The surface this nanobody covers is a patch of helices and adjoining loops on a hydrolase from Aminipila, with a mix of charged, polar and hydrophobic side chains. All the structures and outcomes here are computed, and none has been measured in the lab.

The target sequence: MLKYINHNQMACIVLHEIYGINDFIRNICLQYHQEGADVYCPDLLKKESHFHYGEAAEAYSYFTSEIGFEVYRDILDLIKELKESYERVVVIGFSIGATIAWRCCQSSYCDAVVACYGSRIRDYLHLEPKCKTYLMFAEMDSFDVDFVCKELLKKQNTEILRINAHHGFLDKYSASFDQEKSDYFNLQRKKWGVFH

The starting nanobody: EVQLVESGGGLVQPGGSLRLSCTTSTSLFKKLNMGWYRQAPGKQRELVASIGPKGKTEYADSMKGRFTISRDNARNTVFLEMNNLTTEDTAVYYCNADLYSDGGGGKDYWGQGTQVTVSS

In silico complex, binder last:
């Protein structure tokens, strides 16, 4: 588990993409720590190594074969554990991590969820958030983003942000990176004020 | 192109059982995450069960203990065994294949669906 601890009053759980804890995720964890969070980034792949971008198909197959989205139960346990020591516990996830973060919105111990381009959130539309839940979708993804967003807008505690970008556009090391759209997202995310 | 053909739906009385089958000719079958989804009239399509290439399963909480997903990689076939059926299980059941897509997560491939009706 990657950690950045400075005895802050709030904890942020960061849930990584199919690649594992790579340079993108390390930079995200450092950024959120600099914004005032104690950061906890579990290794969802349960490996000592991560996948490279050229291994995306292998990474996705590994996740679906060996881990699965049921891993959110481990994250629920972590949220409960951290809530014993922190006033505020939030979960922020990307891609597969976003779907896991969405499934954590059911926790009475979680104070907020941020889910970035979680393509398989479409499998869990029946969930009703118990905490403030912020969902960002990239318009250019592998599914009907418009339909999913329309269904999610019916829910309480839920805010939707749609960005005209490709899945993974936040990752400056990926081919999908978009600096302007990433800056726009980060401005909006800070306005949500989830760390306070 | 992934083509999926479902069979095994039909009419059954409450408490009854059905076995759904889904077959594909794709050479990619052993690498696919496979699943069963259902859609009742006026409701969203929902995940029932999924099974990974190596047999790792996930079930929706409402199907707990009643449904079993399995796969036969030699025959490119996925099964859903449904037991102790109730009227709430009435829906069109869809076979799904989940294949990684560049620039995003998994891409869905869907069968035509098979009707399951539970009625006394």
């Amino acid at each position: 588990m990657l950690k950045y601890i400075n005895h802050n009053q709030m904890a942020c759980i960061v849930l990584h993409e199919i690649y594992g804890i790579n340079d993108f995720i390390r930079n995200i964890c450092l950024q959120y720590h600099q914004e005032g969070a104690d950061v906890y980034c579990p290794d969802l792949l349960k490996k000592e190594s991560h996948f490279h971008y050229g291994e995306a198909a292998e990474a996705y197959s590994y996740f679906t074969s060996e881990i699965g989205f049921e891993v959110y139960r481990d994250i629920l346990d972590l949220i409960k554990e951290l809530k014993e020591s922190y006033e505020r516990v939030v979960v922020i996830g990307f891609s597969i991590g976003a779907t896991i973060a969405w499934r954590c919105c059911q926790s009475s111990y979680c104070d907020a969820v941020v889910a970035c381009y979680g393509s398989r959130i479409r499998d869990y539309l029946h969930l009703e958030p118990k905490c403030k839940t912020y969902l960002m979708f990239a318009e250019m993804d592998s599914f009907d983003v418009d339909f999913v967003c329309k269904e999610l807008l019916k829910k309480q505690n839920t805010e939707i942000l749609r960005i005209n970008a490709h899945h993974g556009f936040l990752d400056k090391y990926s081919a999908s990176f978009d600096q302007e759209k990433s800056d726009y997202f980060n401005l909006q995310r800070k306005k949500w004020g989830v760390f306070h | 192109e992934v083509q999926l053909v479902e069979s095994g739906g039909g009419l059954v009385q409450p408490g009854g059982s059905l076995r759904l089958s889904c077959t594909t000719s794709t050479s990619l079958f052993k690498k696919l995450n496979m699943g069963w989804y259902r859609q009742a009239p006026g409701k969203q399509r929902e995940l029932v069960a999924s099974i990974g290439p190596k047999g790792k399963t996930e079930y929706a909480d409402s199907m707990k203990g009643r449904f079993t997903i399995s796969r036969d990689n030699a025959r490119n076939t996925v099964f859903l065994e449904m037991n102790n059926l109730t009227t709430e299980d009435t829906a069109v059941y869809y076979c799904n294949a989940d294949l990684y897509s560049d620039g995003g997560g998994g891409k869905d491939y869907w069968g035509q669906g098979t009707q399951v009706t539970v009625s006394s």

Residues are numbered sequentially along each chain, not by an antibody scheme. Each design adds one mutation to the parent, meaning the best binder so far.

Q: The binder's D108, in CDR3, forms salt bridges with the target's R120 and R122. Would D108E disrupt binding?

A: Yes, predicted binding is badly disrupted, and the model cannot place the binder with confidence. Glutamate keeps the charge but is one carbon longer, so the arginine pair may need the carboxylate at aspartate's reach.

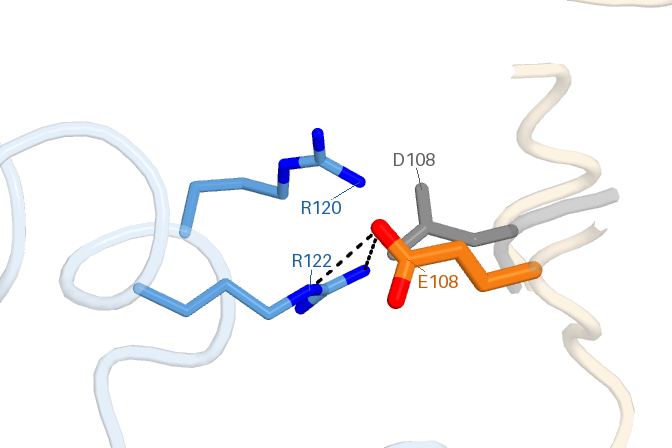
D108E beside the target's R120 and R122, with the old side chain in gray, the new one in orange and target residues in blue. The close-ups each come from a single predicted structure, whose polar contacts are dashed; the text goes by what most predictions agree on, which may be fewer bonds.

Q: The binder's D102, also in CDR3, has no lasting contact with the target. Does D102A leave affinity intact?

A: Yes, predicted affinity is about the same. Alanine finds no steady partner either, so this charge seems to contribute little. The parent keeps D102.

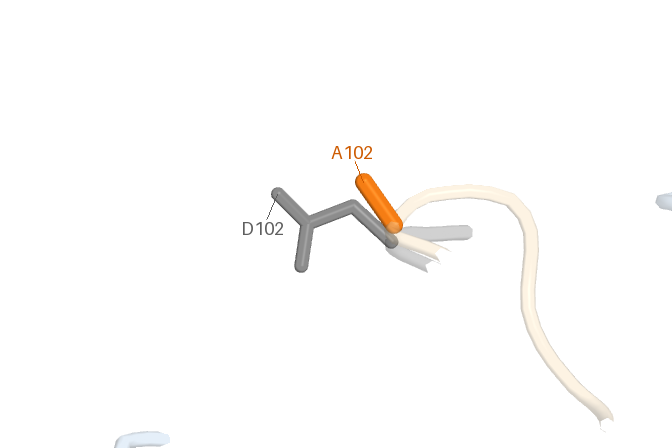
D102A, with no target residue near enough to draw.

Q: Y100, in the binder's CDR3, rests against the target's A56, A57 and Y60. Would Y100W be a step backward?

A: No, it is a large predicted step forward, and this design becomes the parent. Tryptophan keeps A56 and Y60, leaves A57 and reaches the target's I18 and H167. The binder's G106 also gains a backbone hydrogen bond to the target's S119. The double ring probably fills this largely hydrophobic site more completely.

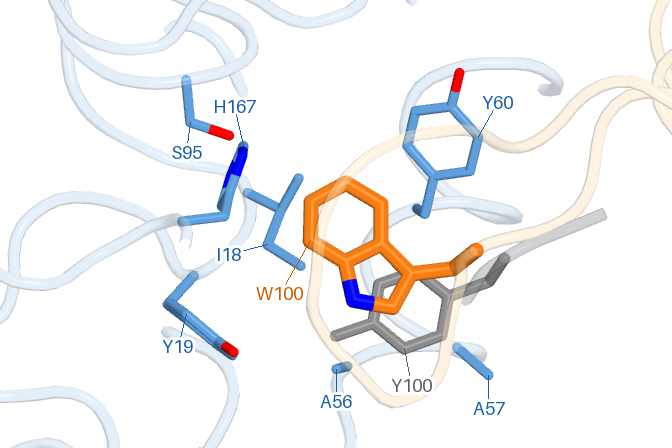
Y100W among target residues including I18, A56, A57, Y60 and H167.

Q: The backbone of the binder's G106, in CDR3, hydrogen-bonds to the target's S119, R122 and S142. Would G106L disrupt binding?

A: Yes, severely, in the prediction. Leucine leans on the target's Y60 and R120, but only the S142 bond survives, and the binder's W100 trades H167 for A57. Making room for a side chain likely pulls the backbone away from its partners.

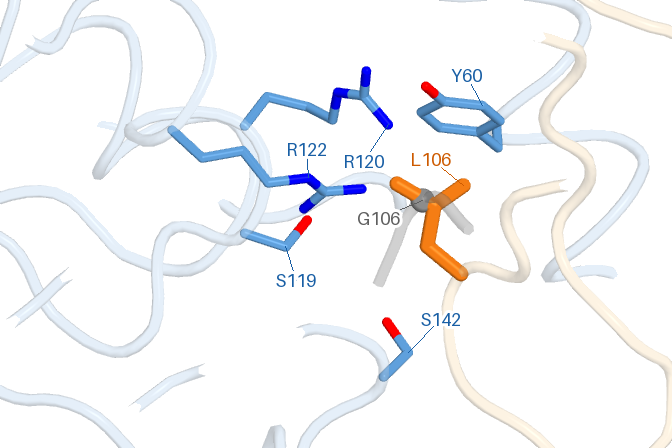
G106L with the target's Y60, S119, R120, R122 and S142.

Q: In the binder's CDR2, K54 touches the target's S65 and forms a salt bridge with E66. Does K54R leave affinity intact?

A: Yes, computed affinity hardly moves. Arginine keeps both interactions and adds some packing against E66, so either positive side chain seems to serve. The parent keeps K54.

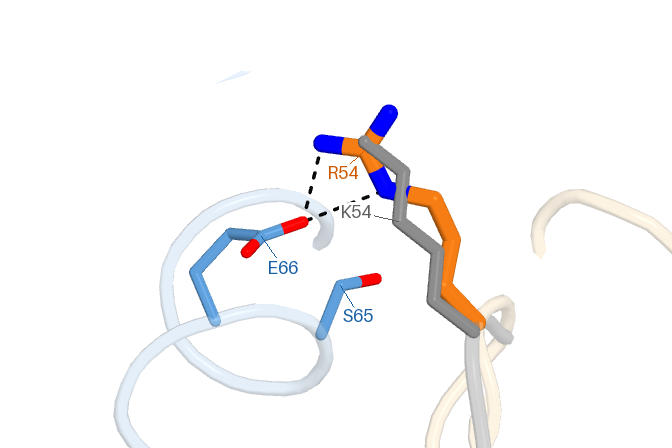
K54R next to the target's S65 and E66.

Q: The binder's D98, in CDR3, packs against and hydrogen-bonds to the target's Y60, and forms a salt bridge with R120. Would D98N be a step backward?

A: Yes, predicted binding worsens. Asparagine keeps the hydrogen bond but loses the packing and, being neutral, the salt bridge. Along the loop, G104 gains a backbone bond to the target's S142, while W100 loses H167 and G106 loses S119. The charge probably helps anchor CDR3.

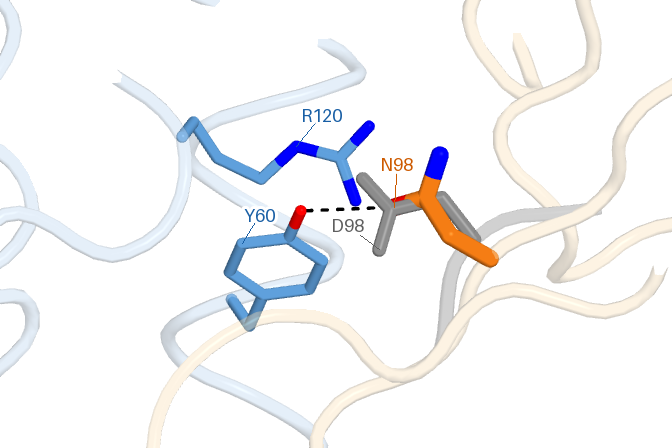
D98N with the target's Y60 and R120.

Q: The binder's W100 sits against the target's I18, A56, Y60 and H167. Would W100F disrupt binding?

A: Yes, the model expects much weaker binding. Phenylalanine holds on to I18, A56 and Y60 and adds A57, but misses H167, and the binder's G106 loses its bond to S119. Like the original tyrosine, it has a single ring, which may be too small for the site.

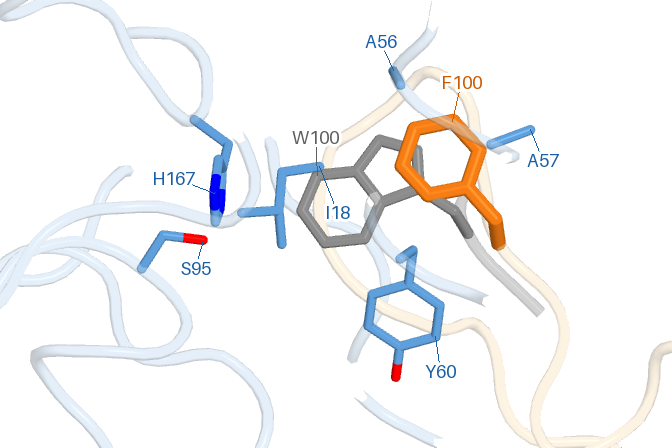
W100F among target residues including I18, A56, A57, Y60 and H167.

Q: Back at the binder's G106, with its backbone bonds to the target's S119, R122 and S142, does G106F leave affinity intact?

A: No, predicted affinity drops sharply, and no reliable binding pose emerges. As with leucine, the likely trouble is bulk where the backbone has to lie close to the target.

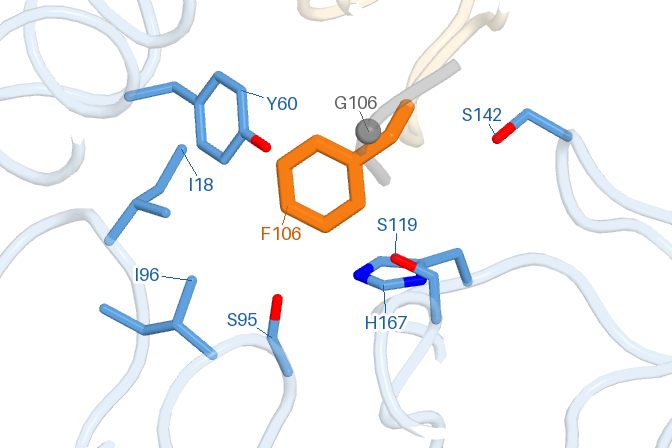
G106F among target residues including Y60, S95, S119, S142 and H167.

Q: The binder's P53, in CDR2, lies against the target's S65. Would P53R be a step backward?

A: No, the prediction is more like standing still. Arginine leaves S65, packs against and hydrogen-bonds to the target's S61, and forms a salt bridge with the target's E58. The cost of pinning down a flexible, well-solvated side chain may cancel those gains. The parent keeps P53.

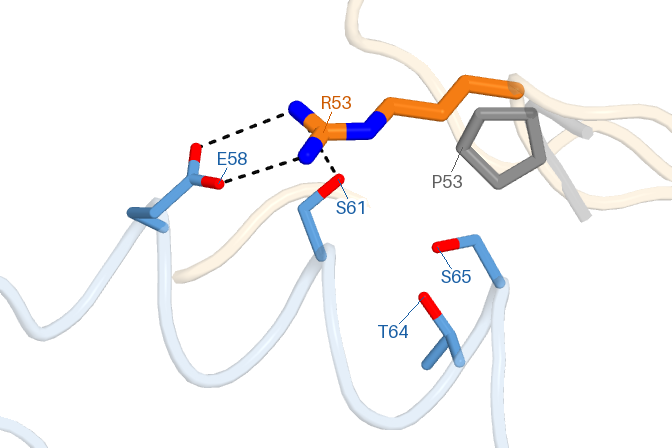
P53R with the target's E58, S61, T64 and S65.

Q: Would G106K, a flexible, charged side chain on the binder glycine that bonds to the target's S119, R122 and S142, disrupt binding?

A: Yes, predicted binding is far weaker, with no dependable pose. A positive charge near the target's arginines may hurt, but neutral leucine and phenylalanine also fare badly, so lack of room is the simpler inference.

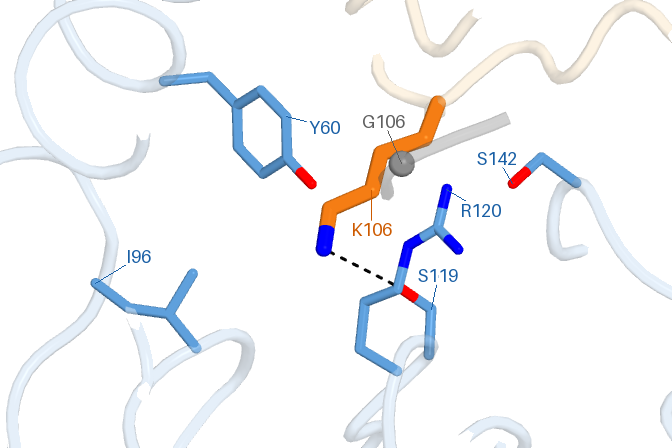
G106K among target residues including Y60, S119, R120 and S142.

Q: The binder's G52, in CDR2, only grazes the target's T64. Does G52Y leave affinity intact?

A: No, predicted affinity drops. Tyrosine packs against T64 and S65, and the binder's N33 switches from packing on T64 to hydrogen-bonding with it. Farther off, the binder's framework Y37 loses its hydrogen bonds to the target's R120 and D123. The ring may act as a wedge that shifts the whole nanobody.

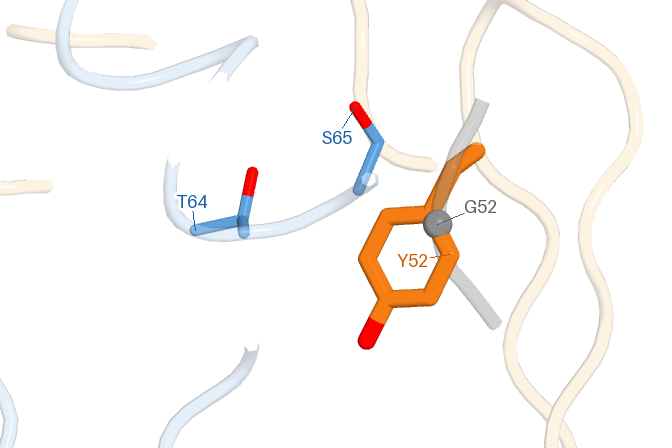
G52Y beside the target's T64 and S65.

Q: K107, in the binder's CDR3, makes only glancing contact with the target's R120, R122 and S142. Would K107W be a step backward?

A: Yes, a large one by prediction, and the model settles on no convincing complex. Lysine's faint contacts don't explain this, though a bulky ring might disturb the neighboring G106 and D108.

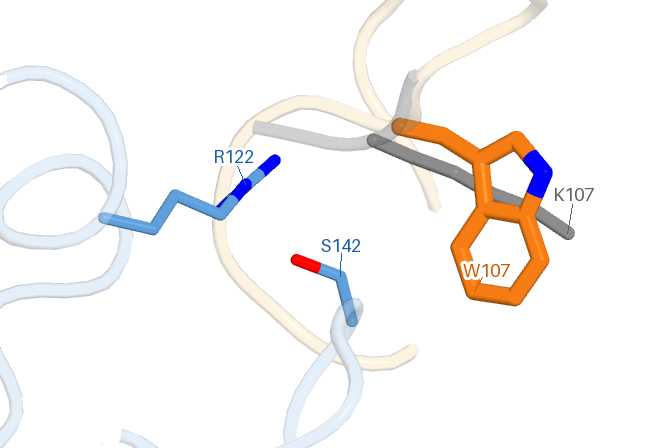
K107W near the target's R122 and S142.

Q: Would W100M, replacing the binder ring that contacts the target's I18, A56, Y60 and H167, disrupt binding?

A: Yes, computed binding falls steeply, and the binder's placement becomes uncertain. Methionine is hydrophobic but slim and flexible. Together with tyrosine and phenylalanine, it suggests that the site rewards a broad, rigid surface.

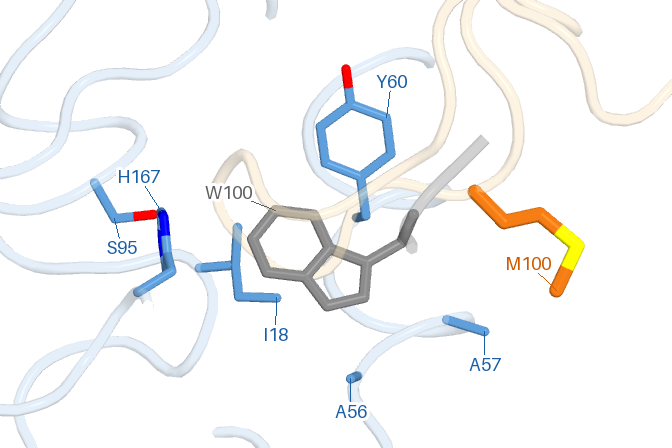
W100M among target residues including I18, A56, Y60 and H167.

Q: The binder's D98 engages the target's Y60 and R120. Does D98E leave affinity intact?

A: No, predicted affinity drops a long way, even though glutamate keeps the hydrogen bond and the salt bridge. The losses appear elsewhere: the binder's P53 leaves S65, W100 leaves A56 and G106 loses S119, while K56 picks up the target's G68. The longer side chain probably keeps its partners by displacing its surroundings. With D98N, this points to a need for both charge and short length.

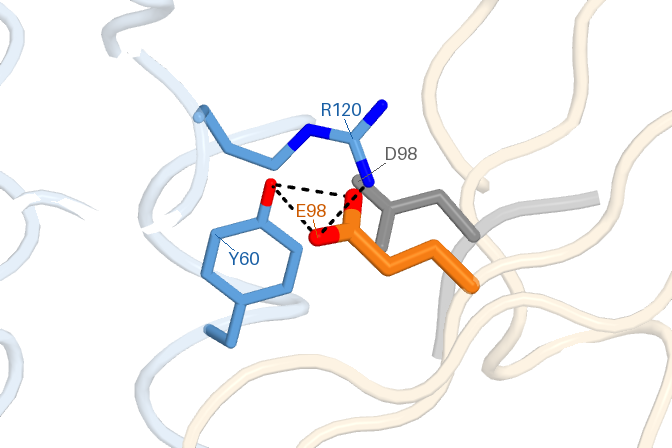
D98E with the target's Y60 and R120.

Q: The binder's G105, in CDR3, just brushes the target's S119, D141, S142 and H167. Would G105R be a step backward?

A: Yes, predicted binding worsens greatly, and no trustworthy pose is found. D141 might look like a partner for arginine, but the loop may have no room here, or may need a backbone shape that suits glycine.

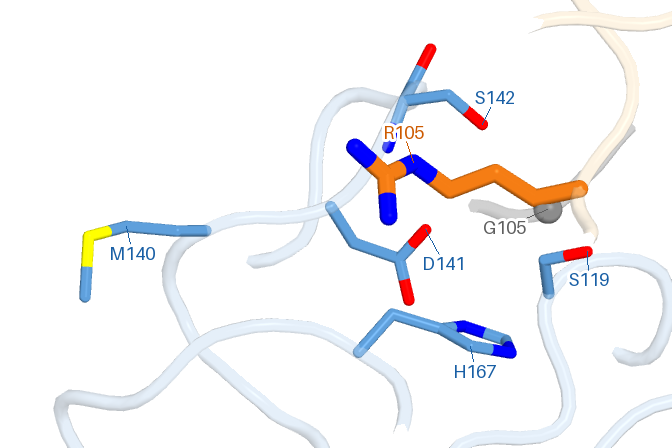
G105R with the target's S119, M140, D141, S142 and H167.

Q: G103, in the same binder loop, lightly touches the target's H167. Would G103P disrupt binding?

A: No, binding looks undisturbed in the model. Proline packs against the target's H166, the binder's W100 swaps H167 for A57, and G106 loses its S119 bond. The new packing or a stiffer loop may compensate, so those two lost contacts cannot be the whole story in other designs. The parent keeps G103.

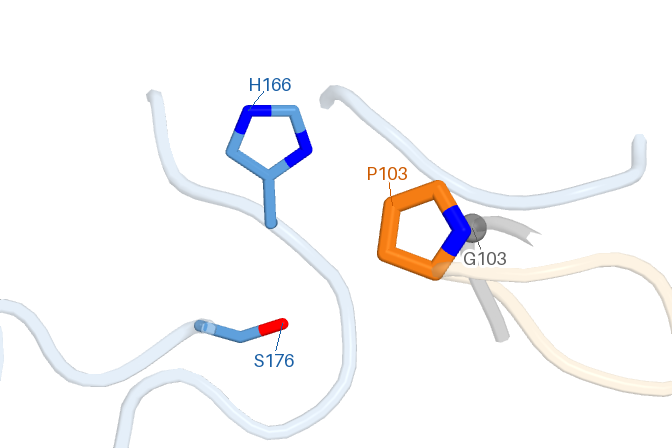
G103P near the target's H166 and S176.

Q: The binder's K56, in CDR2, lies along the target's S65, E66 and I67. Does K56R leave affinity intact?

A: Better than intact: predicted affinity increases, and this design becomes the parent. Arginine keeps that packing and adds a hydrogen bond to the backbone of I67. In CDR1, the binder's K31 gains a backbone bond to the target's S61. Arginine's longer reach and extra hydrogen-bond donors likely suit an exposed backbone carbonyl.

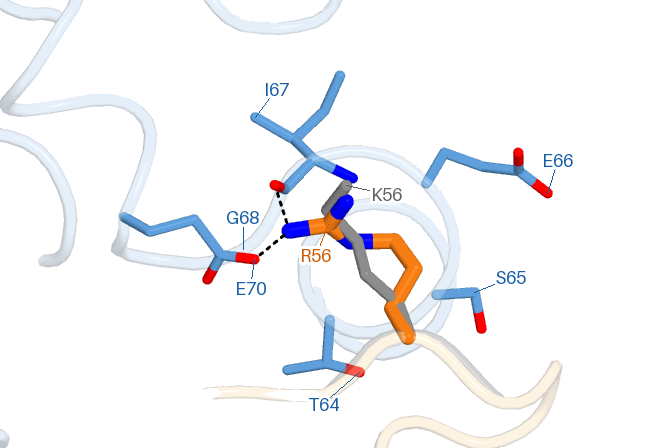
K56R among target residues including S65, E66, I67 and G68.

Q: With W100 and R56 in the parent, the binder's D108 still pairs with the target's R120 and R122. Would D108E be a step backward here?

A: Yes, predicted binding again worsens greatly, with no confident placement. The same result in two parents strengthens the inference that side-chain length matters here.

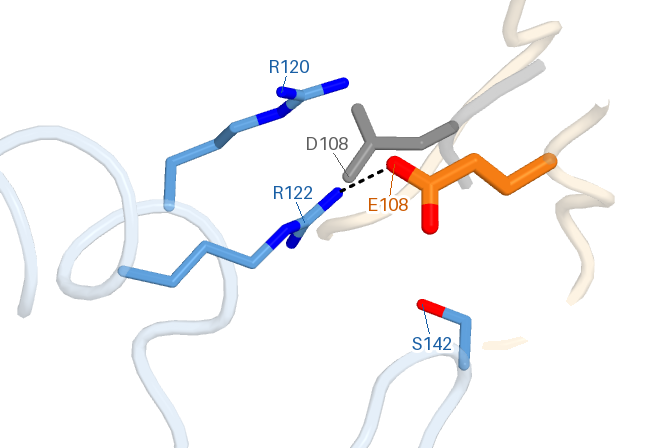
D108E near the target's R120, R122 and S142.

The best design overall carries Y100W and K56R. Its predicted binding is far better than that of the starting nanobody, and its interface is modelled with confidence.

Its sequence: EVQLVESGGGLVQPGGSLRLSCTTSTSLFKKLNMGWYRQAPGKQRELVASIGPKGRTEYADSMKGRFTISRDNARNTVFLEMNNLTTEDTAVYYCNADLWSDGGGGKDYWGQGTQVTVSS

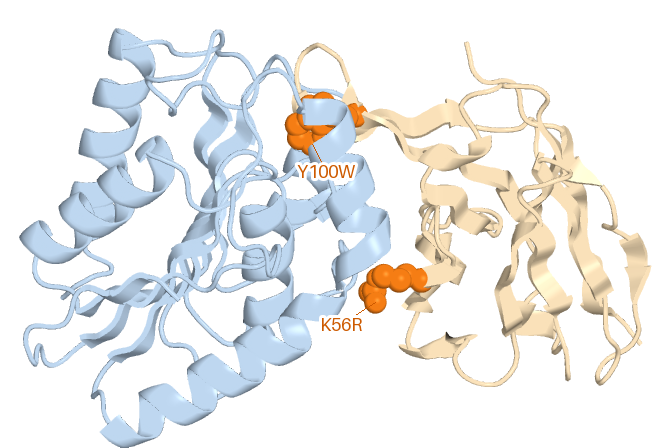
The whole final complex, with the target in pale blue, the binder in pale orange and the side chains that differ from the start as orange spheres.

So what does this target want from a binder? The predictions put most of the weight on CDR3. They favor tryptophan at 100, against the target's I18, A56, Y60 and H167, and short acidic side chains at 98 and 108, facing the target's arginines R120 and R122. They also favor glycine at 105 and 106, where the loop runs past the target's S119 and S142.

In CDR2, they favor arginine at 56, to reach the backbone of the target's I67, and accept lysine or arginine at 54, opposite E66. Binder positions 53, 102 and 103 each tolerate the one mutation tried. The framework's Y37 and Q44 and the binder's E58 also contact the target, but their importance is untested.

The predictions argue against lengthening either key aspartate, neutralizing D98, shrinking W100, or adding bulk at binder positions 52, 105, 106 and 107. On this surface, a new contact tends to help only when the existing hydrogen bonds and packing largely stay in place.